Mutating a minibinder against a bacterial AAA domain-containing protein

Target, an AAA domain-containing protein from Bacteria: MPERQMVIVTGQEGAGKSTLVRALLPHTPRGARIDAEDLGQVNPWVMDDAFGELLRANVAALAENFWRAGYRTVLAGSFLDDHAEYLRFRPLVDTDAHMYVVQLCAAKPVRDLRRVRRSKPSSPQWRDRVDLACPEDASLAAAPGADYRYLRIDNDAETVAESVRRIAAAFPEVFSG

Starting binder: GSIFRKYLFSSLRTFYKIIKHLFGPEKYPSLFKENINLFKELAKKYEKIDDFLAFIDDFLIKVEKIAKRL

Modelled complex:
Amino acid sequence: MPERQMVIVTGQEGAGKSTLVRALLPHTPRGARIDAEDLGQVNPWVMDDAFGELLRANVAALAENFWRAGYRTVLAGSFLDDHAEYLRFRPLVDTDAHMYVVQLCAAKPVRDLRRVRRSKPSSPQWRDRVDLACPEDASLAAAPGADYRYLRIDNDAETVAESVRRIAAAFPEVFSG
Amino acid sequence: GSIFRKYLFSSLRTFYKIIKHLFGPEKYPSLFKENINLFKELAKKYEKIDDFLAFIDDFLIKVEKIAKRL
């Protein structure tokens, strides 16, 4: 079995990334979960490419700490949008770590409904602008020579538990202890 | 509190992606930098997430009009 594993959950806003990451943890032997948004809480407020690099570096550093502490599988979401960002992230992570990318996909009406129901406010205009600027990514699935295993999950009409079972079927080594 | 700061953080990250999509630092570097810097200065004034979102909506309408003319 792989000694070190990282499962990256990605997808458009409203696809259910944080819900899935939280739901995966109890099923993942010797697992650890990273909430990437907590790793970027800084003062003063910054918003540029250097901050993106800092956030990725913090995720990688925390993952290393979990692996050194004896946790096998690190679960993280909401910090990578495409293959170019993956390539910037990968050199920061242990070269021997086994990488897994799970991309959540859902139709816009489903994602809109989920964004309306969550506690973070949004307007219809904000959701439309977000979706136009950050469309469904094609690059992670299509990357030639990628060093990660990839799974697409269309979750429009399935439960979080069904998504967990599909990941376990695709990546059984993540769920075996 | 911490919930507002977390929502503001995620909203600012998303706003950065929107501006990068509209202008890109490689295509229109002056407009990209100007809009990011103006947004940062104006965002400091808000204490409620709903007021901040209303500001973002109005700001983006103006930015999108500029982008359509390029």
């Amino acid at each position: 079995m792989p000694e070190r594993q990282m499962v990256i959950v990605t997808g458009q806003e409203g696809a259910g990334k944080s819900t899935l990451v939280r739901a995966l943890l109890p099923h993942t032997p010797r697992g650890a979960r990273i909430d990437a948004e907590d790793l970027g809480q800084v003062n003063p407020w910054v918003m540029d490419d250097a901050f993106g690099e800092l956030l990725r570096a913090n995720v990688a550093a925390l993952a290393e700490n979990f692996w050194r502490a004896g946790y096998r599988t690190v679960l993280a979401g909401s910090f990578l949008d495409d293959h170019a960002e993956y390539l910037r992230f990968r050199p920061l992570v242990d070269t021997d770590a086994h990488m897994y990318v799970v991309q959540l996909c859902a139709a816009k009406p489903v994602r809109d409904l989920r964004r309306v129901r969550r506690s973070k406010p949004s307007s219809p205009q904000w959701r439309d602008r977000v979706d136009l600027a950050c469309p469904e990514d094609a690059s992670l699935a299509a990357a030639p020579g990628a060093d990660y295993r990839y799974l697409r999950i269309d979750n429009d009409a399935e439960t979080v538990a069904e998504s967990v079972r599909r990941i376990a079927a695709a990546f059984p080594e993540v769920f075996s202890g | 509190g911490s919930i507002f700061r977390k929502y503001l953080f995620s909203s600012l990250r998303t706003f950065y992606k929107i501006i990068k999509h509209l202008f890109g630092p490689e295509k229109y570097p002056s407009l990209f930098k100007e809009n990011i810097n103006l947004f940062k200065e104006l965002a400091k004034k808000y204490e409620k997430i709903d007021d901040f979102l209303a500001f973002i909506d109005d700001f983006l309408i103006k930015v999108e009009k500029i982008a359509k003319r390029l």

All structures and binding effects here are computed estimates, and none has been tested by experiment.

1. As a result of Y7T/F39I/L60E, predicted affinity decreases, and the model cannot place the binder reliably. In the starting design, Y7 on helix 1 hydrogen-bonds to target S119 and lies along S119–P121, L60 on helix 3 rests against target W126 and R129, and F39 on helix 2 has no lasting contact. Losing hydrophobic surface may matter, but the mutations cannot be judged separately.

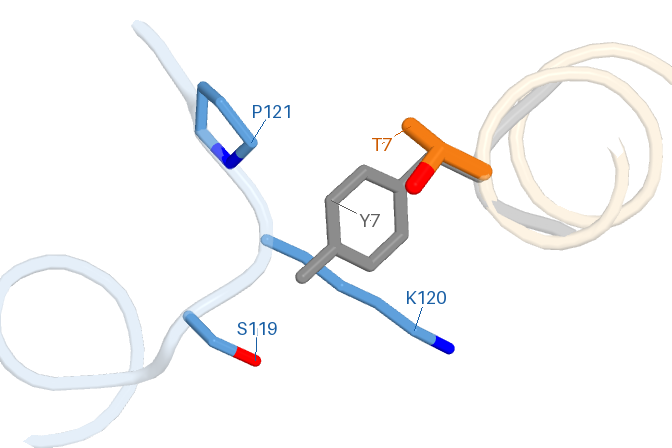
Y7T beside target S119, K120 and P121, with the old side chain gray, the new one orange and target residues blue. Dashes in these pictures mark polar contacts in a single prediction; the text goes by what most predictions agree on, which may be fewer bonds.

2. The F15E form is predicted to grip the target less tightly than the current lead, still the starting design, and its position is uncertain. F15 on helix 1 only grazes target W126, so direct contacts explain little. A charge may be costly in this nonpolar setting, or may unsettle the binder's fold.

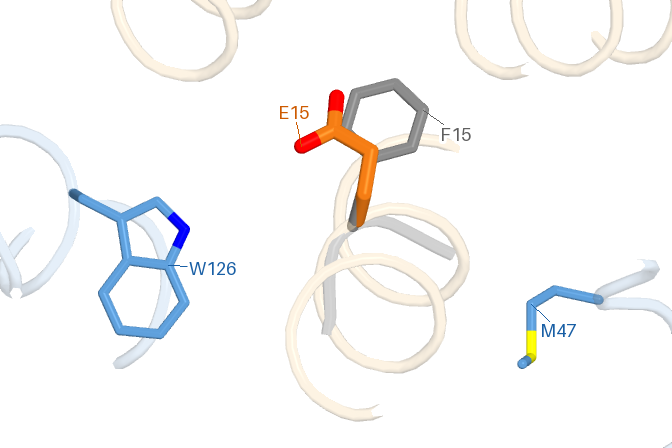
F15E with target M47 and W126.

3. Modeling suggests that, upon L8V/L12M/F39K, the binder loses affinity, and no dependable complex emerges. Both helix 1 leucines lean on target W45, and L12 also meets target M47. Reshaping them while adding a charge at binder position 39 may spoil the fit to this hydrophobic patch.

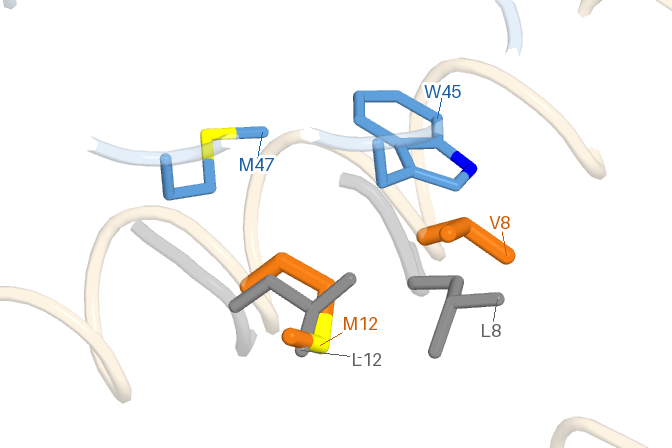
L12M and L8V with target W45 and M47.

4. For Y7N, the model expects binding to hold. Asparagine keeps contact with target K120 but gives up S119 and P121. Meanwhile, binder S10 gains a hydrogen bond and binder R13 a salt bridge to target E37, possibly compensating. The tyrosine ring appears dispensable here, but the lead is unchanged.

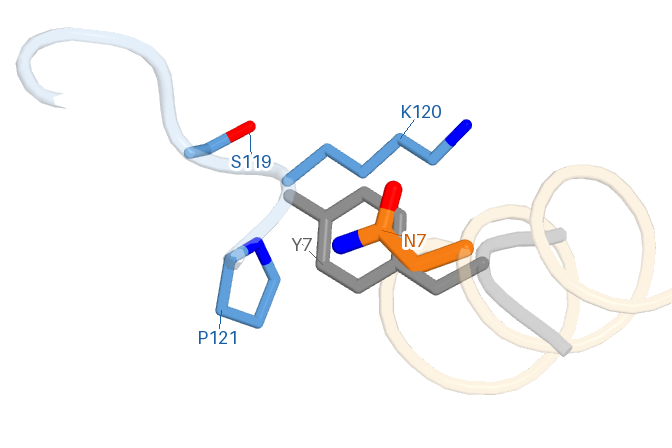
Y7N with target S119, K120 and P121.

5. Against the target, the R5A/F9E/K20Q form is predicted to perform far worse than the current lead, with no trustworthy placement. In the lead, R5 hydrogen-bonds to the backbone of target V42, K20 pairs with target D49, and F9 nestles among target E37, G40, Q41, W45 and F51. Glutamate seems ill-suited to that aromatic, partly acidic site, though all three mutations could contribute.

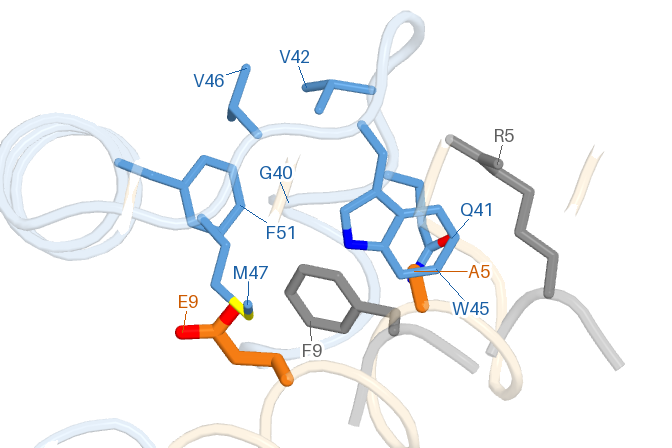
F9E and R5A, laid onto the earlier design's pose, with target G40–V42, W45–M47 and F51.

6. As a result of R5A/D57I/E64D, predicted affinity holds, and the lead stays. A5 only brushes target Q41 and W45. On helix 3, I57 trades a hydrogen bond to target S123 and a salt bridge to target R129 for nonpolar contact with W126 and R129. The shorter D64 loses R129, but binder D58 picks up a salt bridge to it, perhaps offsetting the losses.

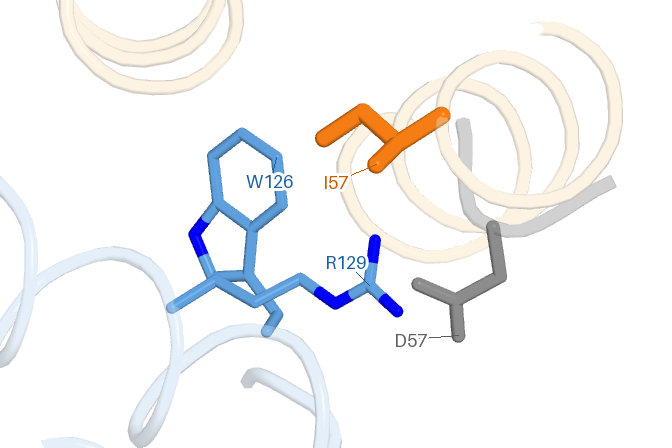
D57I with target W126 and R129, the old binder laid onto the new pose.

7. The Y7S/F9E/E64W form is expected to grip the target less tightly, and its binding mode is unresolved. It removes aromatic rings from helix 1 and the acid that pairs with target R129. F9E has now appeared in two weakened variants, which casts suspicion on it without isolating it.

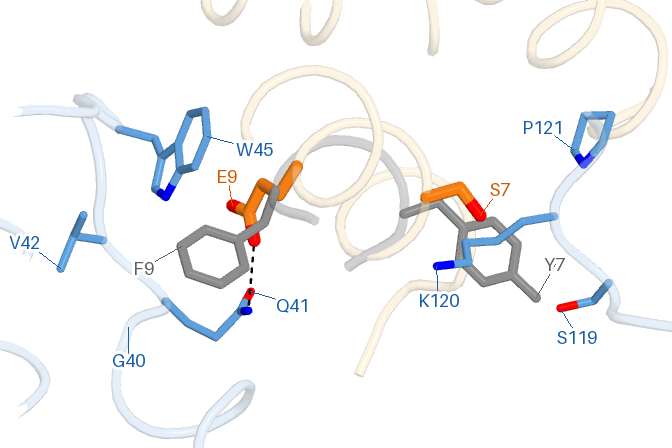
F9E and Y7S with target G40–V42, W45 and S119–P121.

8. Modeling suggests that, upon R5L/L8Y/D57E, the binder loses affinity and cannot be positioned with confidence. R5 and L8 both touch target W45 in the lead, while D57 engages target S123 and R129. Since variant 6 tolerates other changes at positions 5 and 57, crowding of W45 by the bulkier Y8 is one plausible cause.

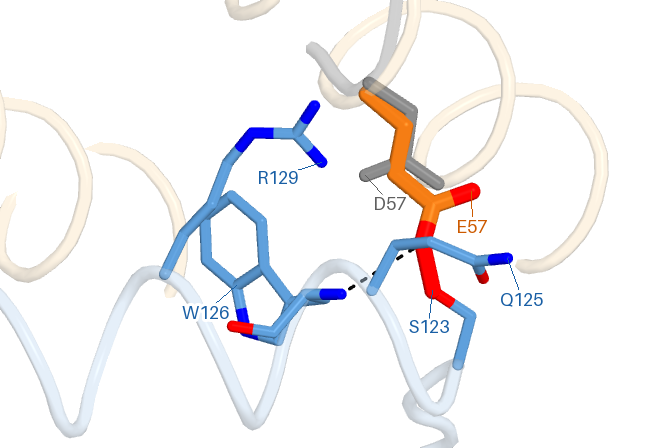
D57E with target S123, Q125, W126 and R129.

9. For K17H/K40L/E64W, the model expects binding to fall and finds no convincing arrangement. K17 on helix 1 forms a salt bridge with target D81 and touches C134, whereas K40 on helix 2 just skims target V46. Histidine is shorter than lysine and mostly neutral, and tryptophan cannot replace the E64 salt bridge to target R129, so lost charge pairing may be responsible.

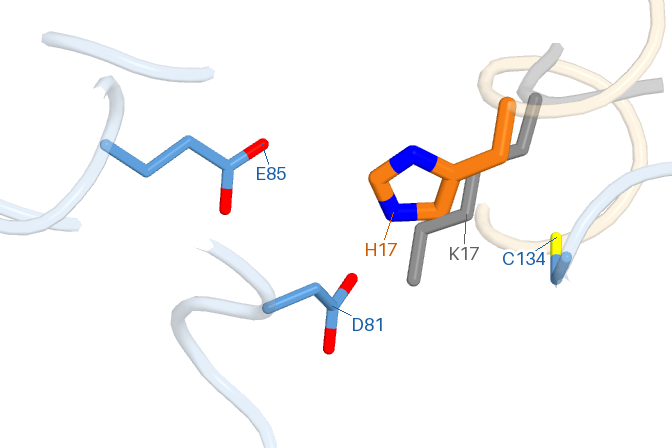
K17H with target D81, E85 and C134.

10. Against the target, the I56M form is predicted to perform on a par with the current lead and is not kept. Methionine on helix 3 contacts target W126 just as isoleucine does, and binder T14 gains a hydrogen bond to target E13. Either hydrophobic side chain seems adequate against this ring.

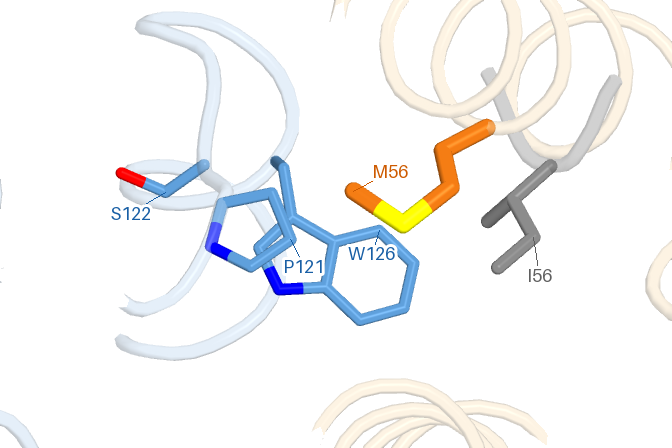
I56M with target P121, S122 and W126.

11. As a result of I61T, predicted affinity increases greatly, and this variant becomes the current lead. I61 on helix 3 scarcely reaches target R129, whereas threonine hydrogen-bonds to it, as does the backbone of binder D57. Binder I36 also meets target M47, although R5 loses target V42 and W45, and F9 loses target E37. A hydroxyl plausibly suits the arginine better than a hydrocarbon does, but the wider rearrangement may also count.

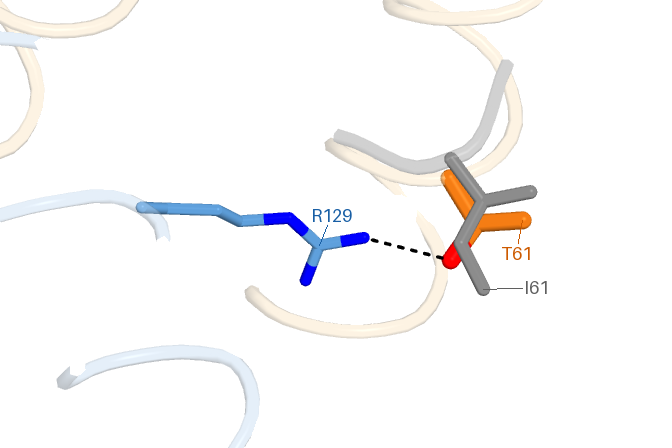
I61T with target R129.

12. The R5Y/L12I/L53W form is predicted to grip the target more tightly and takes over as lead. Position 5 remains marginal, with only a glancing contact. I12 keeps target W45 and exchanges M47 for F51, while W53 on helix 3 extends from target P121 to S123. Binder S11 gains a hydrogen bond to target K120 and binder R13 a salt bridge to target E85, though D57 loses its bond to target S123. No single mutation can take the credit.

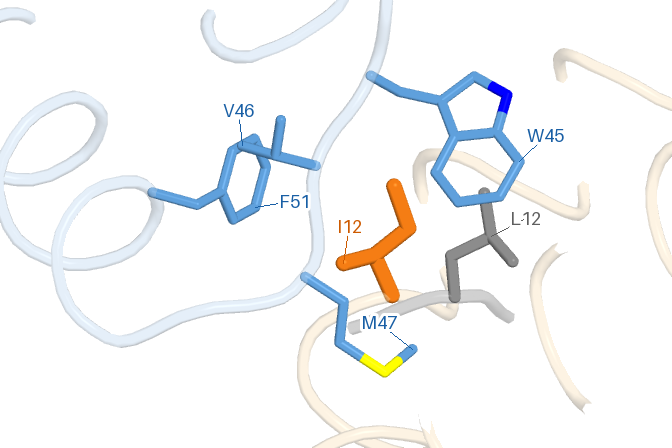
L12I with target W45, V46, M47 and F51.

13. Modeling suggests that, upon R13K/Y16E/K40L, the binder loses much of its affinity. On helix 1, K13 keeps the salt bridges to target D81 and E85 but loses arginine's contact with F79 and hydrogen bond to the S78 backbone. E16 forfeits tyrosine's hydrogen bonds to target D49 and puts a like charge beside it. L40 touches target W45 as lysine does, so the helix 1 mutations are the likelier causes.

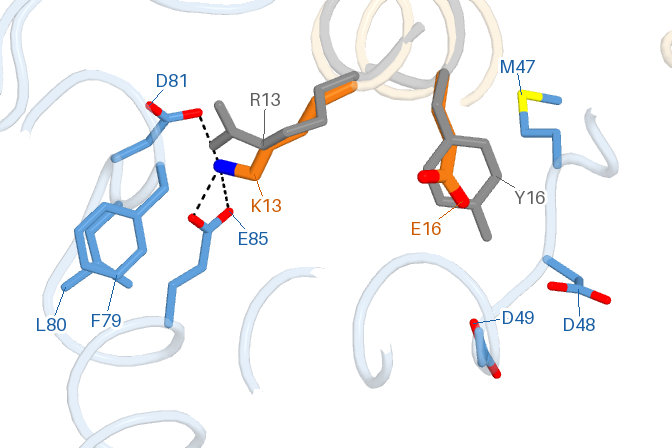
R13K and Y16E with target M47–D49, F79–D81 and E85.

14. For R13H/F15L/F59Y, the model expects binding to fall sharply. H13 touches target F51 but has none of arginine's links to S78, F79, D81 and E85. In the lead, F15 spans target M47 and W126, whereas L15 reaches only W126. Y59 on helix 3 loses phenylalanine's contact with that tryptophan. Lost charge pairing and thinner hydrophobic coverage probably both contribute.

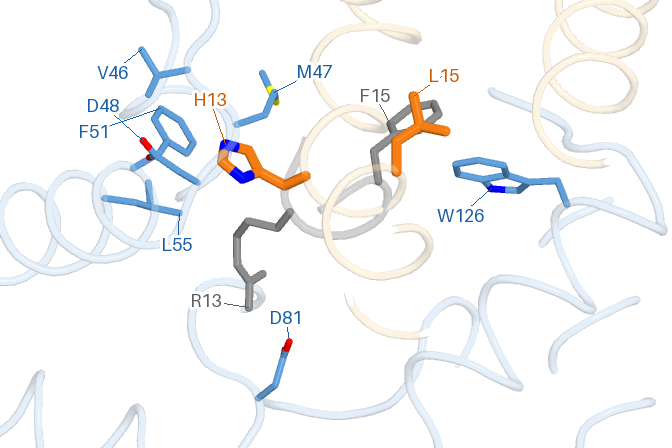
R13H and F15L with target V46–D48, F51, L55, D81 and W126.

15. Against the target, the Y5R/I12L/W53K form is predicted to perform better than the current lead and replaces it. The restored R5 remains peripheral, and the restored L12 touches target W45 and F51 as isoleucine does. K53 lies against target P121 and S122 instead of P121 and S123. This sequence differs from variant 11 only by L53K, so lysine appears preferable to leucine, perhaps because its long chain covers the proline while its charge stays solvated.

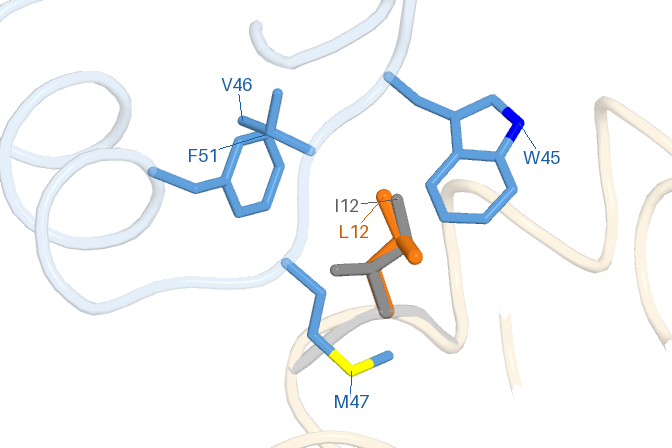
I12L with target W45, V46, M47 and F51.

16. As a result of Y7N/R13E/D57G, predicted affinity decreases steeply, leaving no credible model of the complex. Y7N alone was tolerated in the starting design, and D57 now hardly touches target S123. R13E, which reverses a charge facing target D81 and E85, is the main suspect, although glycine could also destabilize helix 3.

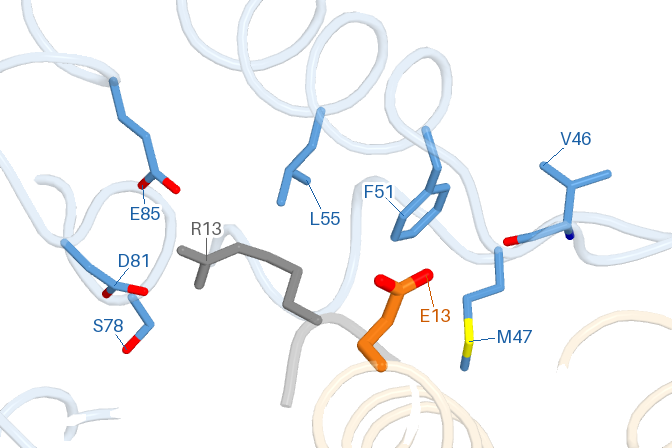
R13E, laid onto the earlier design's pose, with target V46, M47, F51, L55, S78, D81 and E85.

17. The S11A/I19A/L22V form is expected to grip the target far less tightly. All three mutations shrink helix 1 side chains. A11 cannot hydrogen-bond to target K120, A19 loses a faint contact with target M47, and V22 meets target A133 instead of R129. Binder F9 gains contacts, but L12 loses target F51 and R13 loses target F79 and D81, suggesting that the helix sits differently.

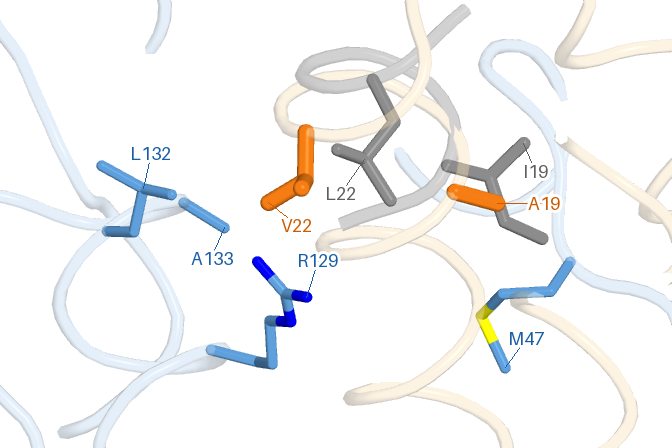
L22V and I19A with target M47, R129, L132 and A133.

18. Modeling suggests that, upon K17N/F39H/E64K, the binder loses a great deal of affinity, and its placement becomes unreliable. In the lead, K17 pairs with target D81 and E85, F39 covers target W45 and M47, and E64 pairs with target R129. The mutations neutralize the first, make the second more polar and reverse the third, and any of these could hurt.

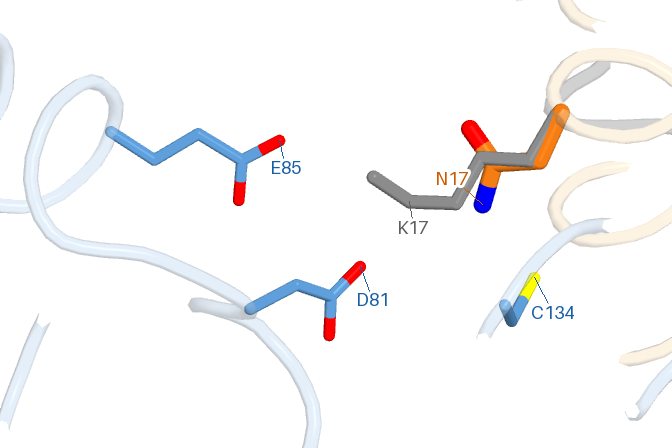
K17N with target D81, E85 and C134.

The best design overall is variant 15, which carries L53K/I61T relative to the start and is predicted to bind far better, with a confidently modeled interface.

Final binder: GSIFRKYLFSSLRTFYKIIKHLFGPEKYPSLFKENINLFKELAKKYEKIDDFKAFIDDFLTKVEKIAKRL

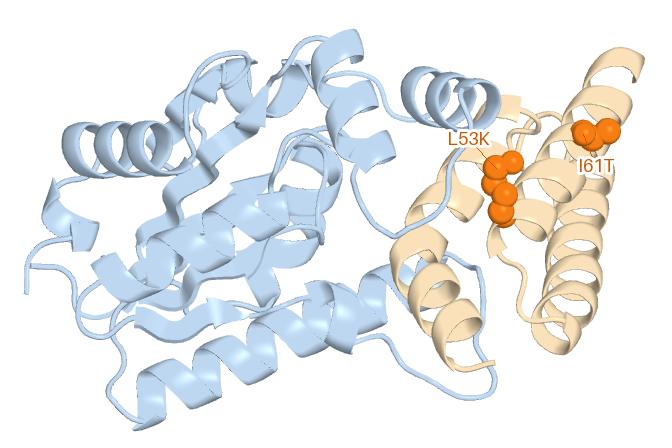
The final complex, with the target pale blue, the binder pale orange and side chains that differ from the start as orange spheres.

The predictions favor a binder that covers two hydrophobic patches and matches the nearby charges. Binder L8, F9, L12 and F39 surround target W45, binder I18, I56 and F59 cover target W126, and F15 bridges target M47 and W126. These positions appear to want substantial nonpolar side chains. The target's acids favor binder R13 and K17 facing D81 and E85, and binder Y16 and K20 facing D49. Binder S10 and S11 offer hydroxyls to target K120, lysine suits position 53 beside target P121, and E64 pairs with target R129. Threonine at 61 gives the clearest single predicted gain, although its hydrogen bond to R129 is not evident in the final model.

Positions 5, 7 and 57 appear more forgiving. The predictions argue against glutamate at 15 and, less directly because the mutations came in groups, against acids at 9, 13 and 16, replacing R13 or K17, and shrinking several helix 1 side chains at once.